Design review: a minibinder against an AMP-activated protein kinase glycogen-binding domain-containing protein

The starting design is a 68-residue minibinder with an N-terminal helix followed by three strands, and the model cannot place it reliably on the target. That target is an AMP-activated protein kinase glycogen-binding domain-containing protein from the FCB group of bacteria. All structures and binding outcomes here are computed predictions, not measurements.

Target sequence: MTGRMTVGVSALLLCSCGLMRPVERPQSEGVDLVLWMPGASSVQVLGDWNEWGGLVAAGGVIDPLAGMMSRNPEGFWTLDISHLEGGSYRYSFLVNGHGWLRDPVNPLTSEFQGRTVSLVMIPD

Starting binder sequence: MPSMEEQLKSLYNYIQNDDEWGYEIEEEDDDDDGPEYRFILRTDFDEFEFELTEEQYKILKKAKEENQ

Substitutions always refer to the binder. Each design is built on and compared with the reference, the best design so far, which is initially the starting sequence.

Design 1. With F50I and L52Y, predicted binding deteriorates relative to the reference. The third strand trades an aromatic ring for a branched aliphatic side chain, and the following loop gains a bulky phenol. Neither binder has a dependable pose, so contacts cannot explain the loss.

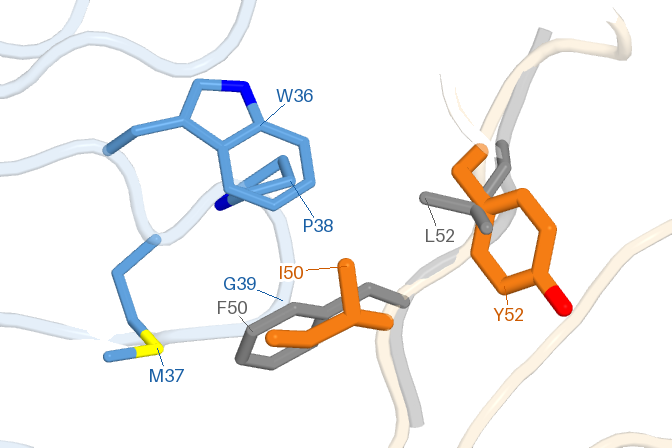
F50I and L52Y near target Trp36, Met37, Pro38 and Gly39, with old side chains gray, new ones orange and target residues blue. Here and below, any dashes link polar atoms that lie close in one sampled model; the text counts only contacts that most of the models share.

Design 2. The complex bearing Y14K and E49Q is predicted to be looser than the reference. A helix aromatic becomes a flexible cation and the third strand loses an acid, making the binder less negative. Its placement remains uncertain, leaving the cause open.

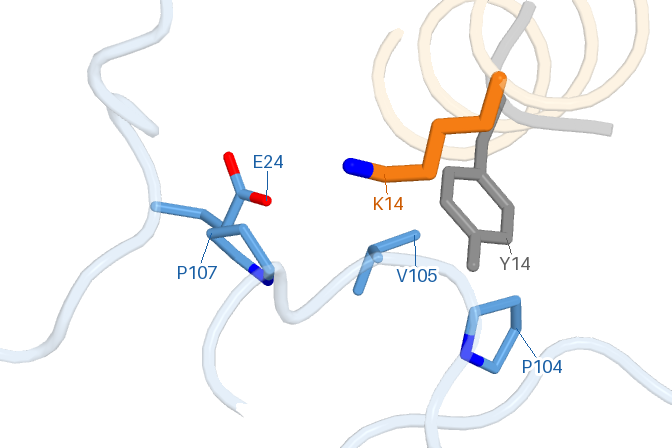
Y14K with target Glu24, Pro104, Val105 and Pro107, the old binder overlaid on the new pose.

Design 3. After L11E and L41D, the binder is expected to lose affinity. Leucines in the helix and second strand both become acids, which are costly to bury in a core or an interface. That may be the problem, but there is no trustworthy pose to check it against.

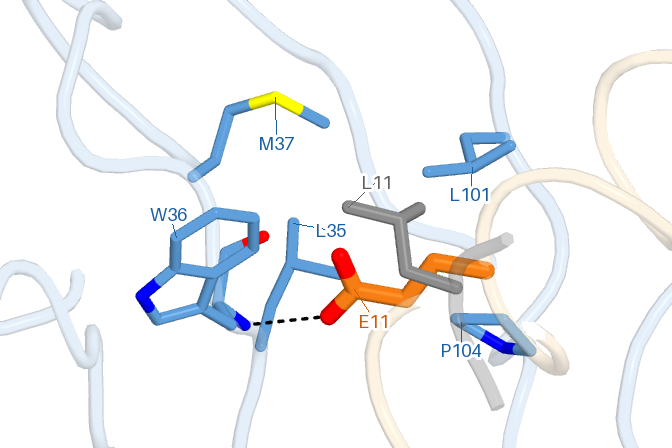
L11E near target Trp36, Met37, Leu101 and Pro104.

Design 4. For P2T, D46E and L52Y, modelled binding declines. These remove a proline near the N-terminus, lengthen an acid in the third strand and enlarge a loop residue. L52Y has now appeared in two losses, but never alone, and no reliable contacts implicate it.

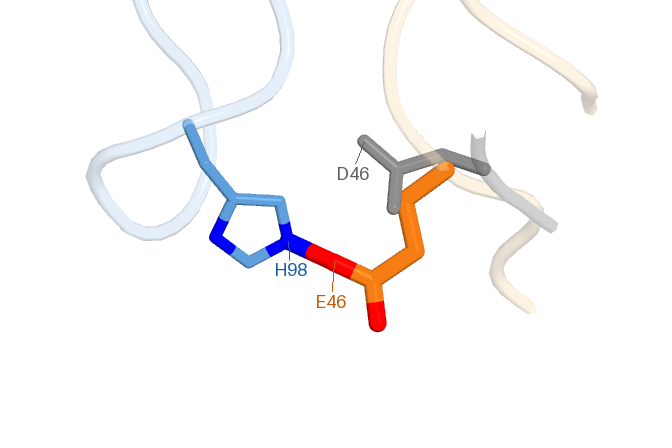
D46E beside target His98, the old binder overlaid on the new pose.

Design 5. With M1H and Y14W, the predicted complex is about as tight as the reference. In the helix, Trp14 rests against target Leu101, while the terminal His1 finds no lasting partner. A large aromatic can evidently reach the target here, though this pair brings no net benefit and is not kept.

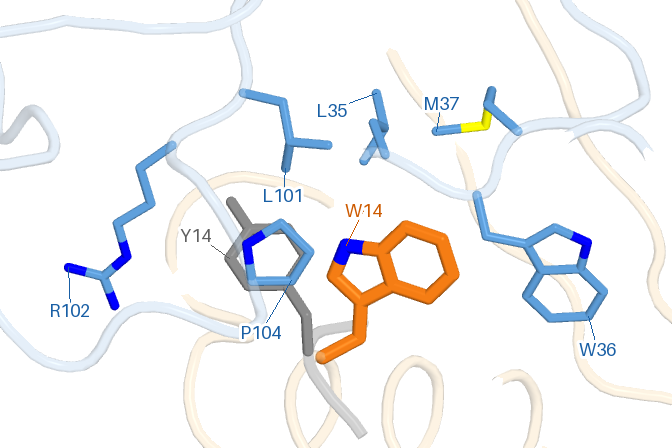
Y14W among target Met37, Leu101, Arg102 and Pro104.

Design 6. L11N and F50L give a predicted loss in affinity. The helix exchanges a hydrophobic side chain for a small amide, and the third strand gives up a ring. Both reduce nonpolar surface, but without a settled binding mode that explanation is tentative.

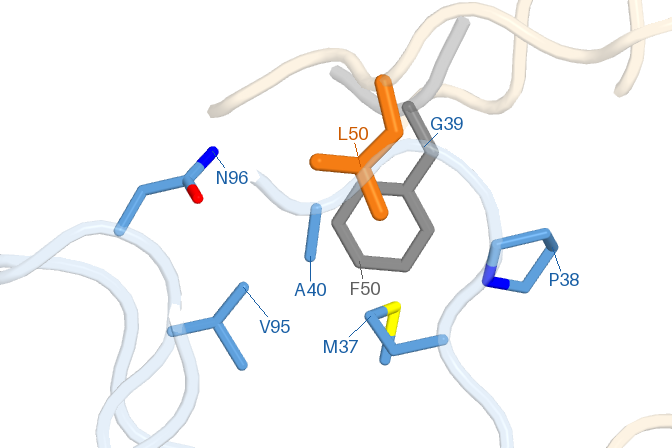
F50L near target Met37, Pro38, Gly39 and Ala40, the old binder overlaid on the new pose.

Design 7. With L8Q and L11P, computed binding weakens. Two leucines on one face of the helix are replaced, one by a polar residue and one by proline, which cannot donate a backbone hydrogen bond. A disturbed helix is plausible, although the pose is too uncertain to say. The starting design remains the reference.

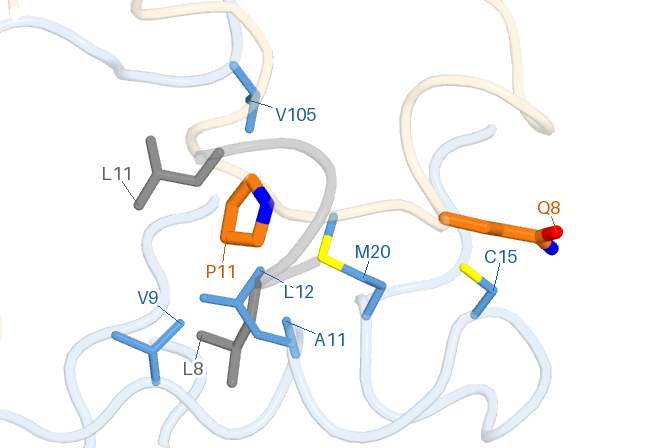
L8Q and L11P with target Val9, Leu12, Cys15 and Met20, the old binder overlaid on the new pose.

Design 8. The complex bearing D46S and F48W is predicted to be little different from the reference. The third strand loses a charge and gains a larger ring. The binder still has no well-defined seat, so this says little about either position, and neither substitution is retained.

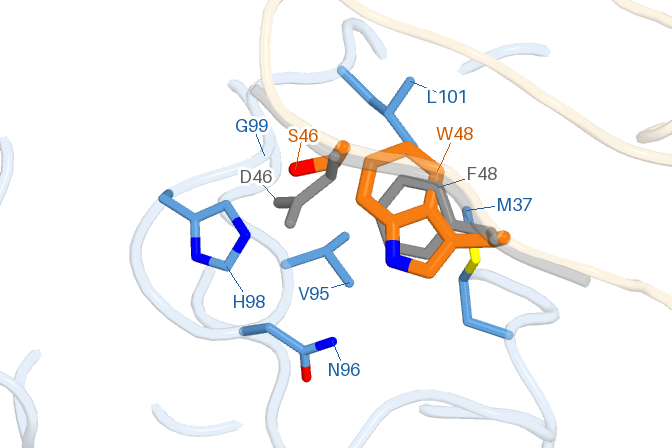
D46S and F48W near target Met37, Val95, Asn96 and His98, the old binder overlaid on the new pose.

Design 9. After M4I and Y14T, the binder shows a large predicted gain in affinity. The helix now has a defined position: Ile4 lies against target Trp36 and Phe76, and Thr14 against target Leu101, Arg102 and Pro104. Isoleucine offers a compact nonpolar surface to the two aromatics, and threonine may let the helix approach more closely than tyrosine does. The credit cannot be divided, and both carry forward in the new reference.

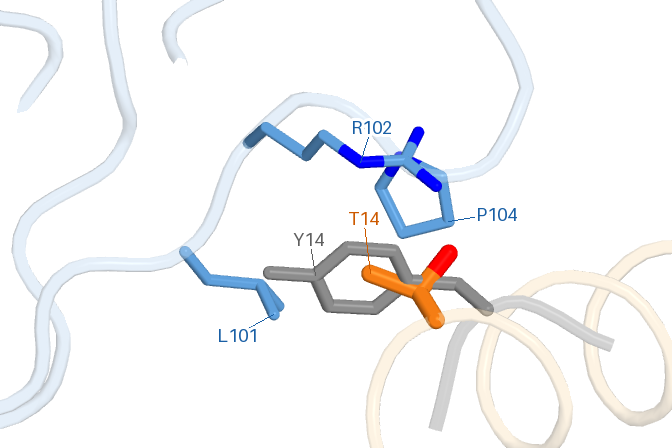
Y14T beside target Leu101, Arg102 and Pro104.

Design 10. With F45L and F48D, predicted binding deteriorates sharply. Leu45, in the loop before the third strand, still touches target His98 as the phenylalanine did. Asp48 hydrogen-bonds to target Asn96 but gives up the contacts Phe48 made with target Met37, Gly39, Ala40 and Val95. Uncovering that largely nonpolar patch is the likelier cause, though Leu45 may contribute.

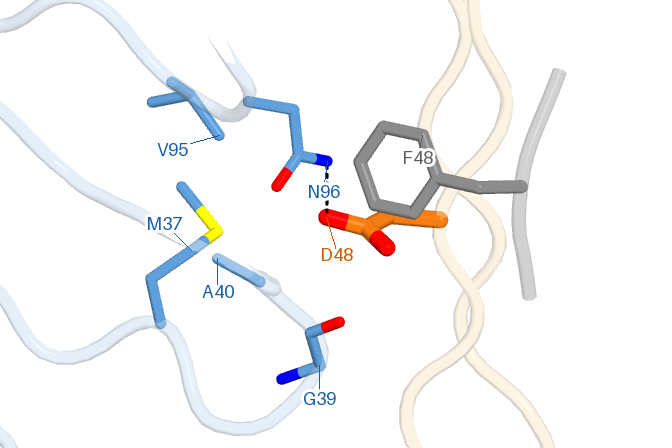
F48D among target Met37, Gly39, Ala40, Val95 and Asn96.

Design 11. The complex bearing L11G and E20D is predicted to be far looser, and its pose becomes unreliable. In the reference, Leu11 touches target Met37 and the loop residue Glu20 forms a salt bridge with target Arg115. Glycine removes the side chain and tends to destabilize helices, while the shorter aspartate may not reach the arginine. Either could account for the loss.

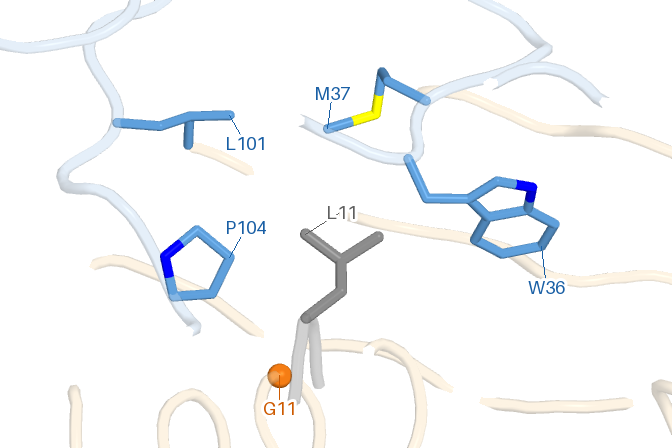
L11G near target Trp36, Met37, Leu101 and Pro104.

Design 12. S10A and F48W bring a predicted gain in affinity. Ala10 keeps the serine's contact with target Pro104 and adds Val105, consistent with a helix-favoring methyl group suiting this nonpolar loop. Trp48 covers target Met37, Gly39 and Val95, though no longer Ala40. F48W gave no evident benefit in design 8, with a different partner and an unsettled pose, and its share here is unknown. Both enter the reference.

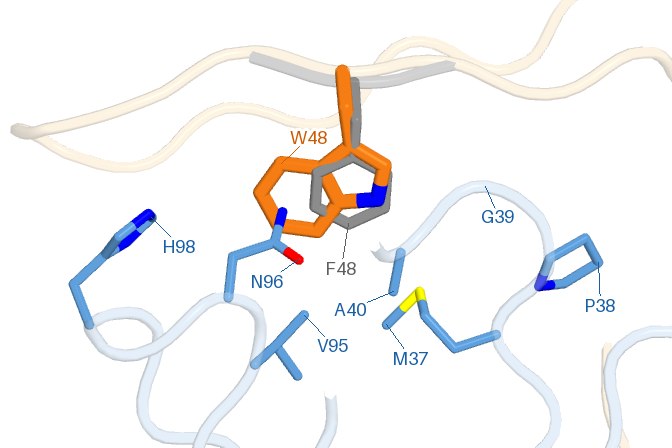
F48W among target Met37, Gly39, Val95, Asn96 and His98.

Design 13. For W21F and D46Q, modelled binding falls steeply. In the loop after the helix, Trp21 spans target Met37, Val95, Gly99, Trp100 and Leu101 and hydrogen-bonds to the Trp100 backbone. Phe21, smaller and lacking the indole NH, loses that bond along with Met37 and Val95. Gln46 preserves the hydrogen bond to target Asn96 but leans on that residue instead of His98. The tryptophan looks like the greater loss, though it is not tested alone.

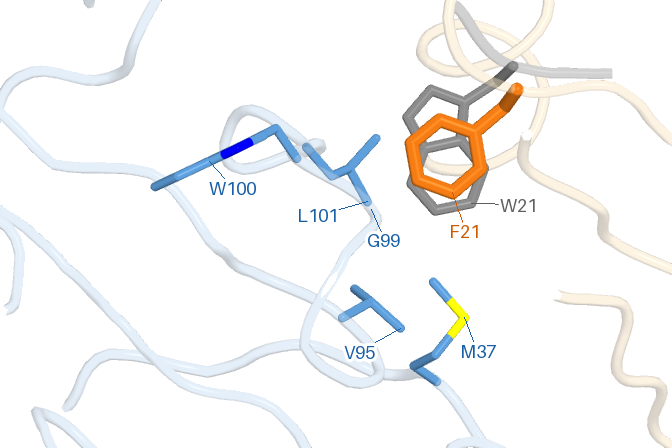
W21F against target Met37, Val95, Gly99, Trp100 and Leu101.

Design 14. With M1N, Q7A and N17E, the predicted complex is tighter than the reference. Glu17 forms a salt bridge with target Arg102, where the asparagine had no steady partner. Ala7 retains target Trp36 and Phe76, while Asn1 keeps Phe76 and releases Val34. Binder Pro2, Leu11 and Ile15 also gain contacts with target Phe76, Trp36 and Leu101, respectively. The charge pair and a closer-seated helix are both plausible reasons, and all three substitutions carry forward.

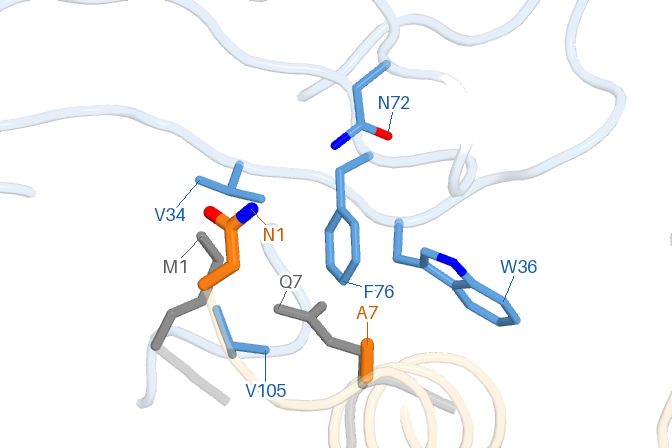
M1N and Q7A near target Val34, Trp36, Asn72 and Phe76.

Design 15. After E28D, E49Y and F50N, predicted affinity is on a par with the reference. Position 28, in the first strand, stays clear of the target, and Tyr49 only grazes target Gly39. Asn50 keeps the phenylalanine's contacts with target Trp36 and Pro38, adds Met37 and hydrogen-bonds to the Gly39 backbone. Small gains near the N-terminus and in the helix accompany the loss of binder Leu11 from Trp36 and Trp21 from Met37. The changes may offset one another, and none is kept.

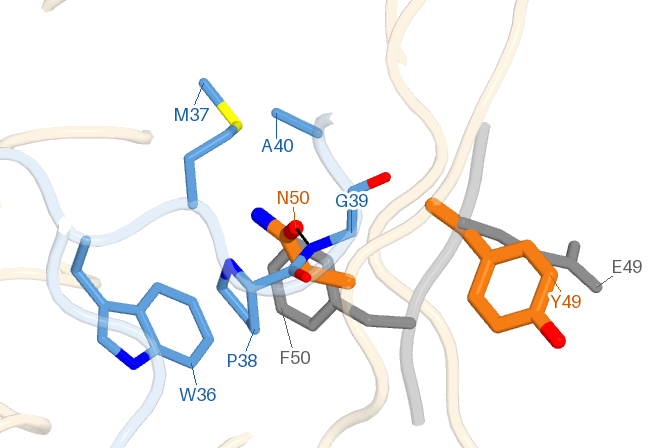
E49Y and F50N beside target Trp36, Met37, Pro38 and Gly39.

Design 16. With N1L and F50N, computed binding is essentially unchanged. Leu1 reaches target Val34 as well as Phe76, and Asn50 again bonds to the Gly39 backbone. Binder Pro2 and Ala10 pick up target Val34 and Val105, but Ala7 leaves Trp36 and Trp21 leaves Met37. Extra nonpolar contact at the terminus appears to buy little, and the reference stands.

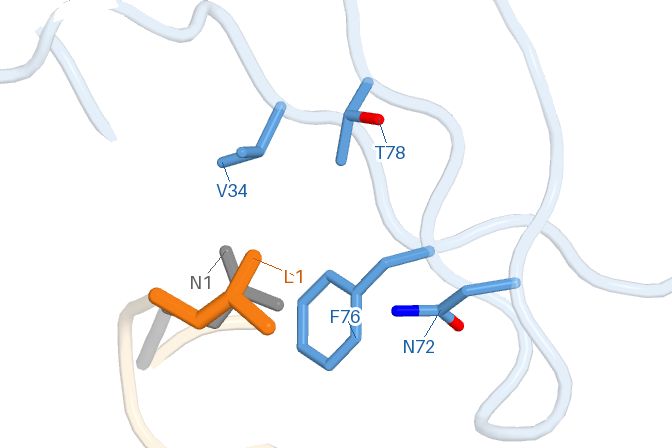
N1L near target Val34, Asn72, Phe76 and Thr78.

Design 17. The complex bearing L8F, F45T and W48H is predicted to be much looser. Phe8 still meets target Trp36, but Thr45 scarcely reaches His98, and His48 abandons Met37, Gly39 and Val95 to hydrogen-bond with Asn96. Binder Thr43 also loses its hydrogen bond to His98, and Ile15 and Trp21 slip from Leu101 and Met37, although Phe50 gains Met37. As in design 10, a polar residue at 48 seems a poor trade for a large hydrophobic ring, but both designs also replace Phe45.

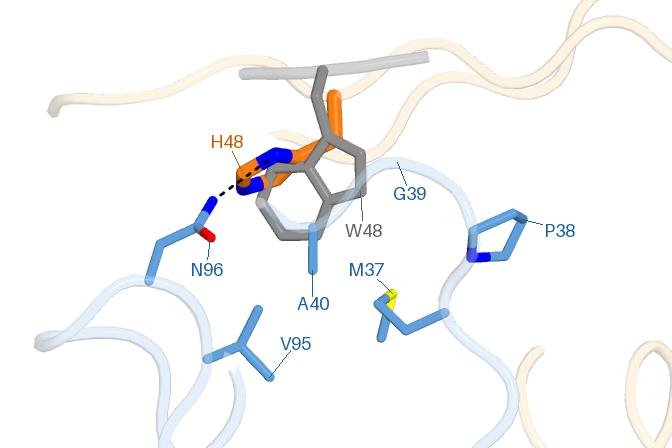
W48H among target Met37, Gly39, Val95 and Asn96.

Design 18. T14V and F50H leave predicted affinity level with the reference. Valine has nearly the shape of threonine and meets the same target residues, Leu101, Arg102 and Pro104, suggesting that shape matters more here than the hydroxyl. His50 keeps target Trp36 and Pro38 and adds Met37 and the Gly39 backbone bond, while binder Trp21 again loses Met37. Neither substitution is adopted.

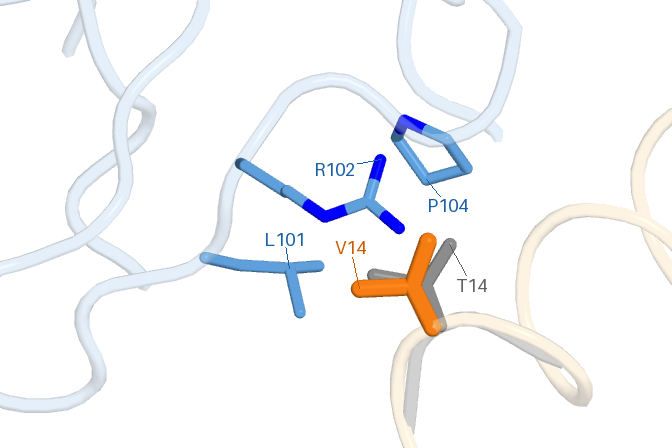
T14V beside target Leu101, Arg102 and Pro104.

Design 19. With L8P and F50I, modelled binding stays about the same. Pro8 still touches target Trp36, and Ile50 still meets Trp36 and Pro38. The N-terminal region rearranges: binder Pro2 moves from target Phe76 to Val105, Ile4 leaves Trp36 and Ala10 leaves Pro104. The contacts do not explain why a helix proline costs so little, and the reference is retained.

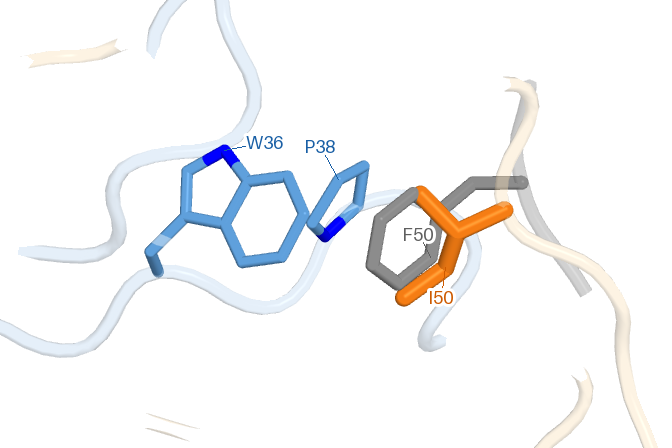
F50I beside target Trp36 and Pro38, the old binder overlaid on the new pose.

The best design overall is design 14, which carries M1N, M4I, Q7A, S10A, Y14T, N17E and F48W. It is predicted to bind far better than the starting design, and its interface is modelled with confidence.

Final binder sequence: NPSIEEALKALYNTIQEDDEWGYEIEEEDDDDDGPEYRFILRTDFDEWEFELTEEQYKILKKAKEENQ

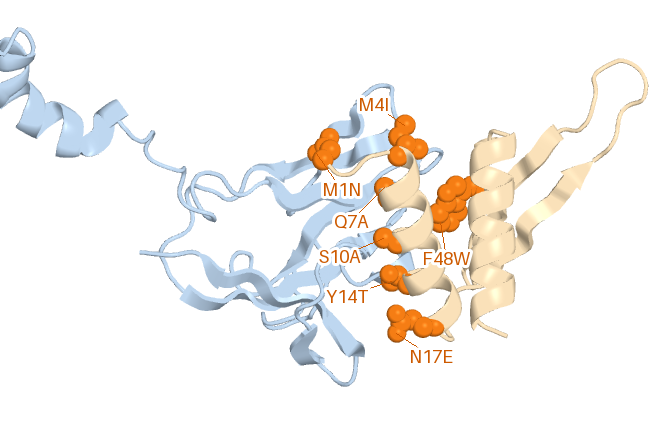
The whole final complex, with the target pale blue, the binder pale orange and side chains that differ from the start as orange spheres.

The predictions favor a binder that lays a largely nonpolar helix face along this target. Ile4 and Ala7 meet target Trp36 and Phe76, Leu8 and Leu11 add to the cover of Trp36, and Ile15 meets Leu101. Near target Pro104, compact side chains are favored: alanine at 10, and threonine or valine at 14. Glutamates at 17 and 20 pair with target Arg102 and Arg115.

Beyond the helix, the models favor large aromatics over target Met37 and Val95: tryptophan at 21, which also bonds to the Trp100 backbone, and tryptophan or phenylalanine at 48. Binder Thr43, Phe45 and Asp46 surround target His98, with Asp46 also bonding to Asn96. Positions 1 and 50 appear permissive once the binder is seated, accepting polar or nonpolar residues.

The predictions argue against making position 11 polar or replacing its leucine with glycine or proline, shortening Glu20, shrinking Trp21 or Phe45, and trading the hydrophobic ring at 48 for a hydrogen bond to target Asn96. Every design combines substitutions, so each of these preferences is an inference about a position that was never changed alone.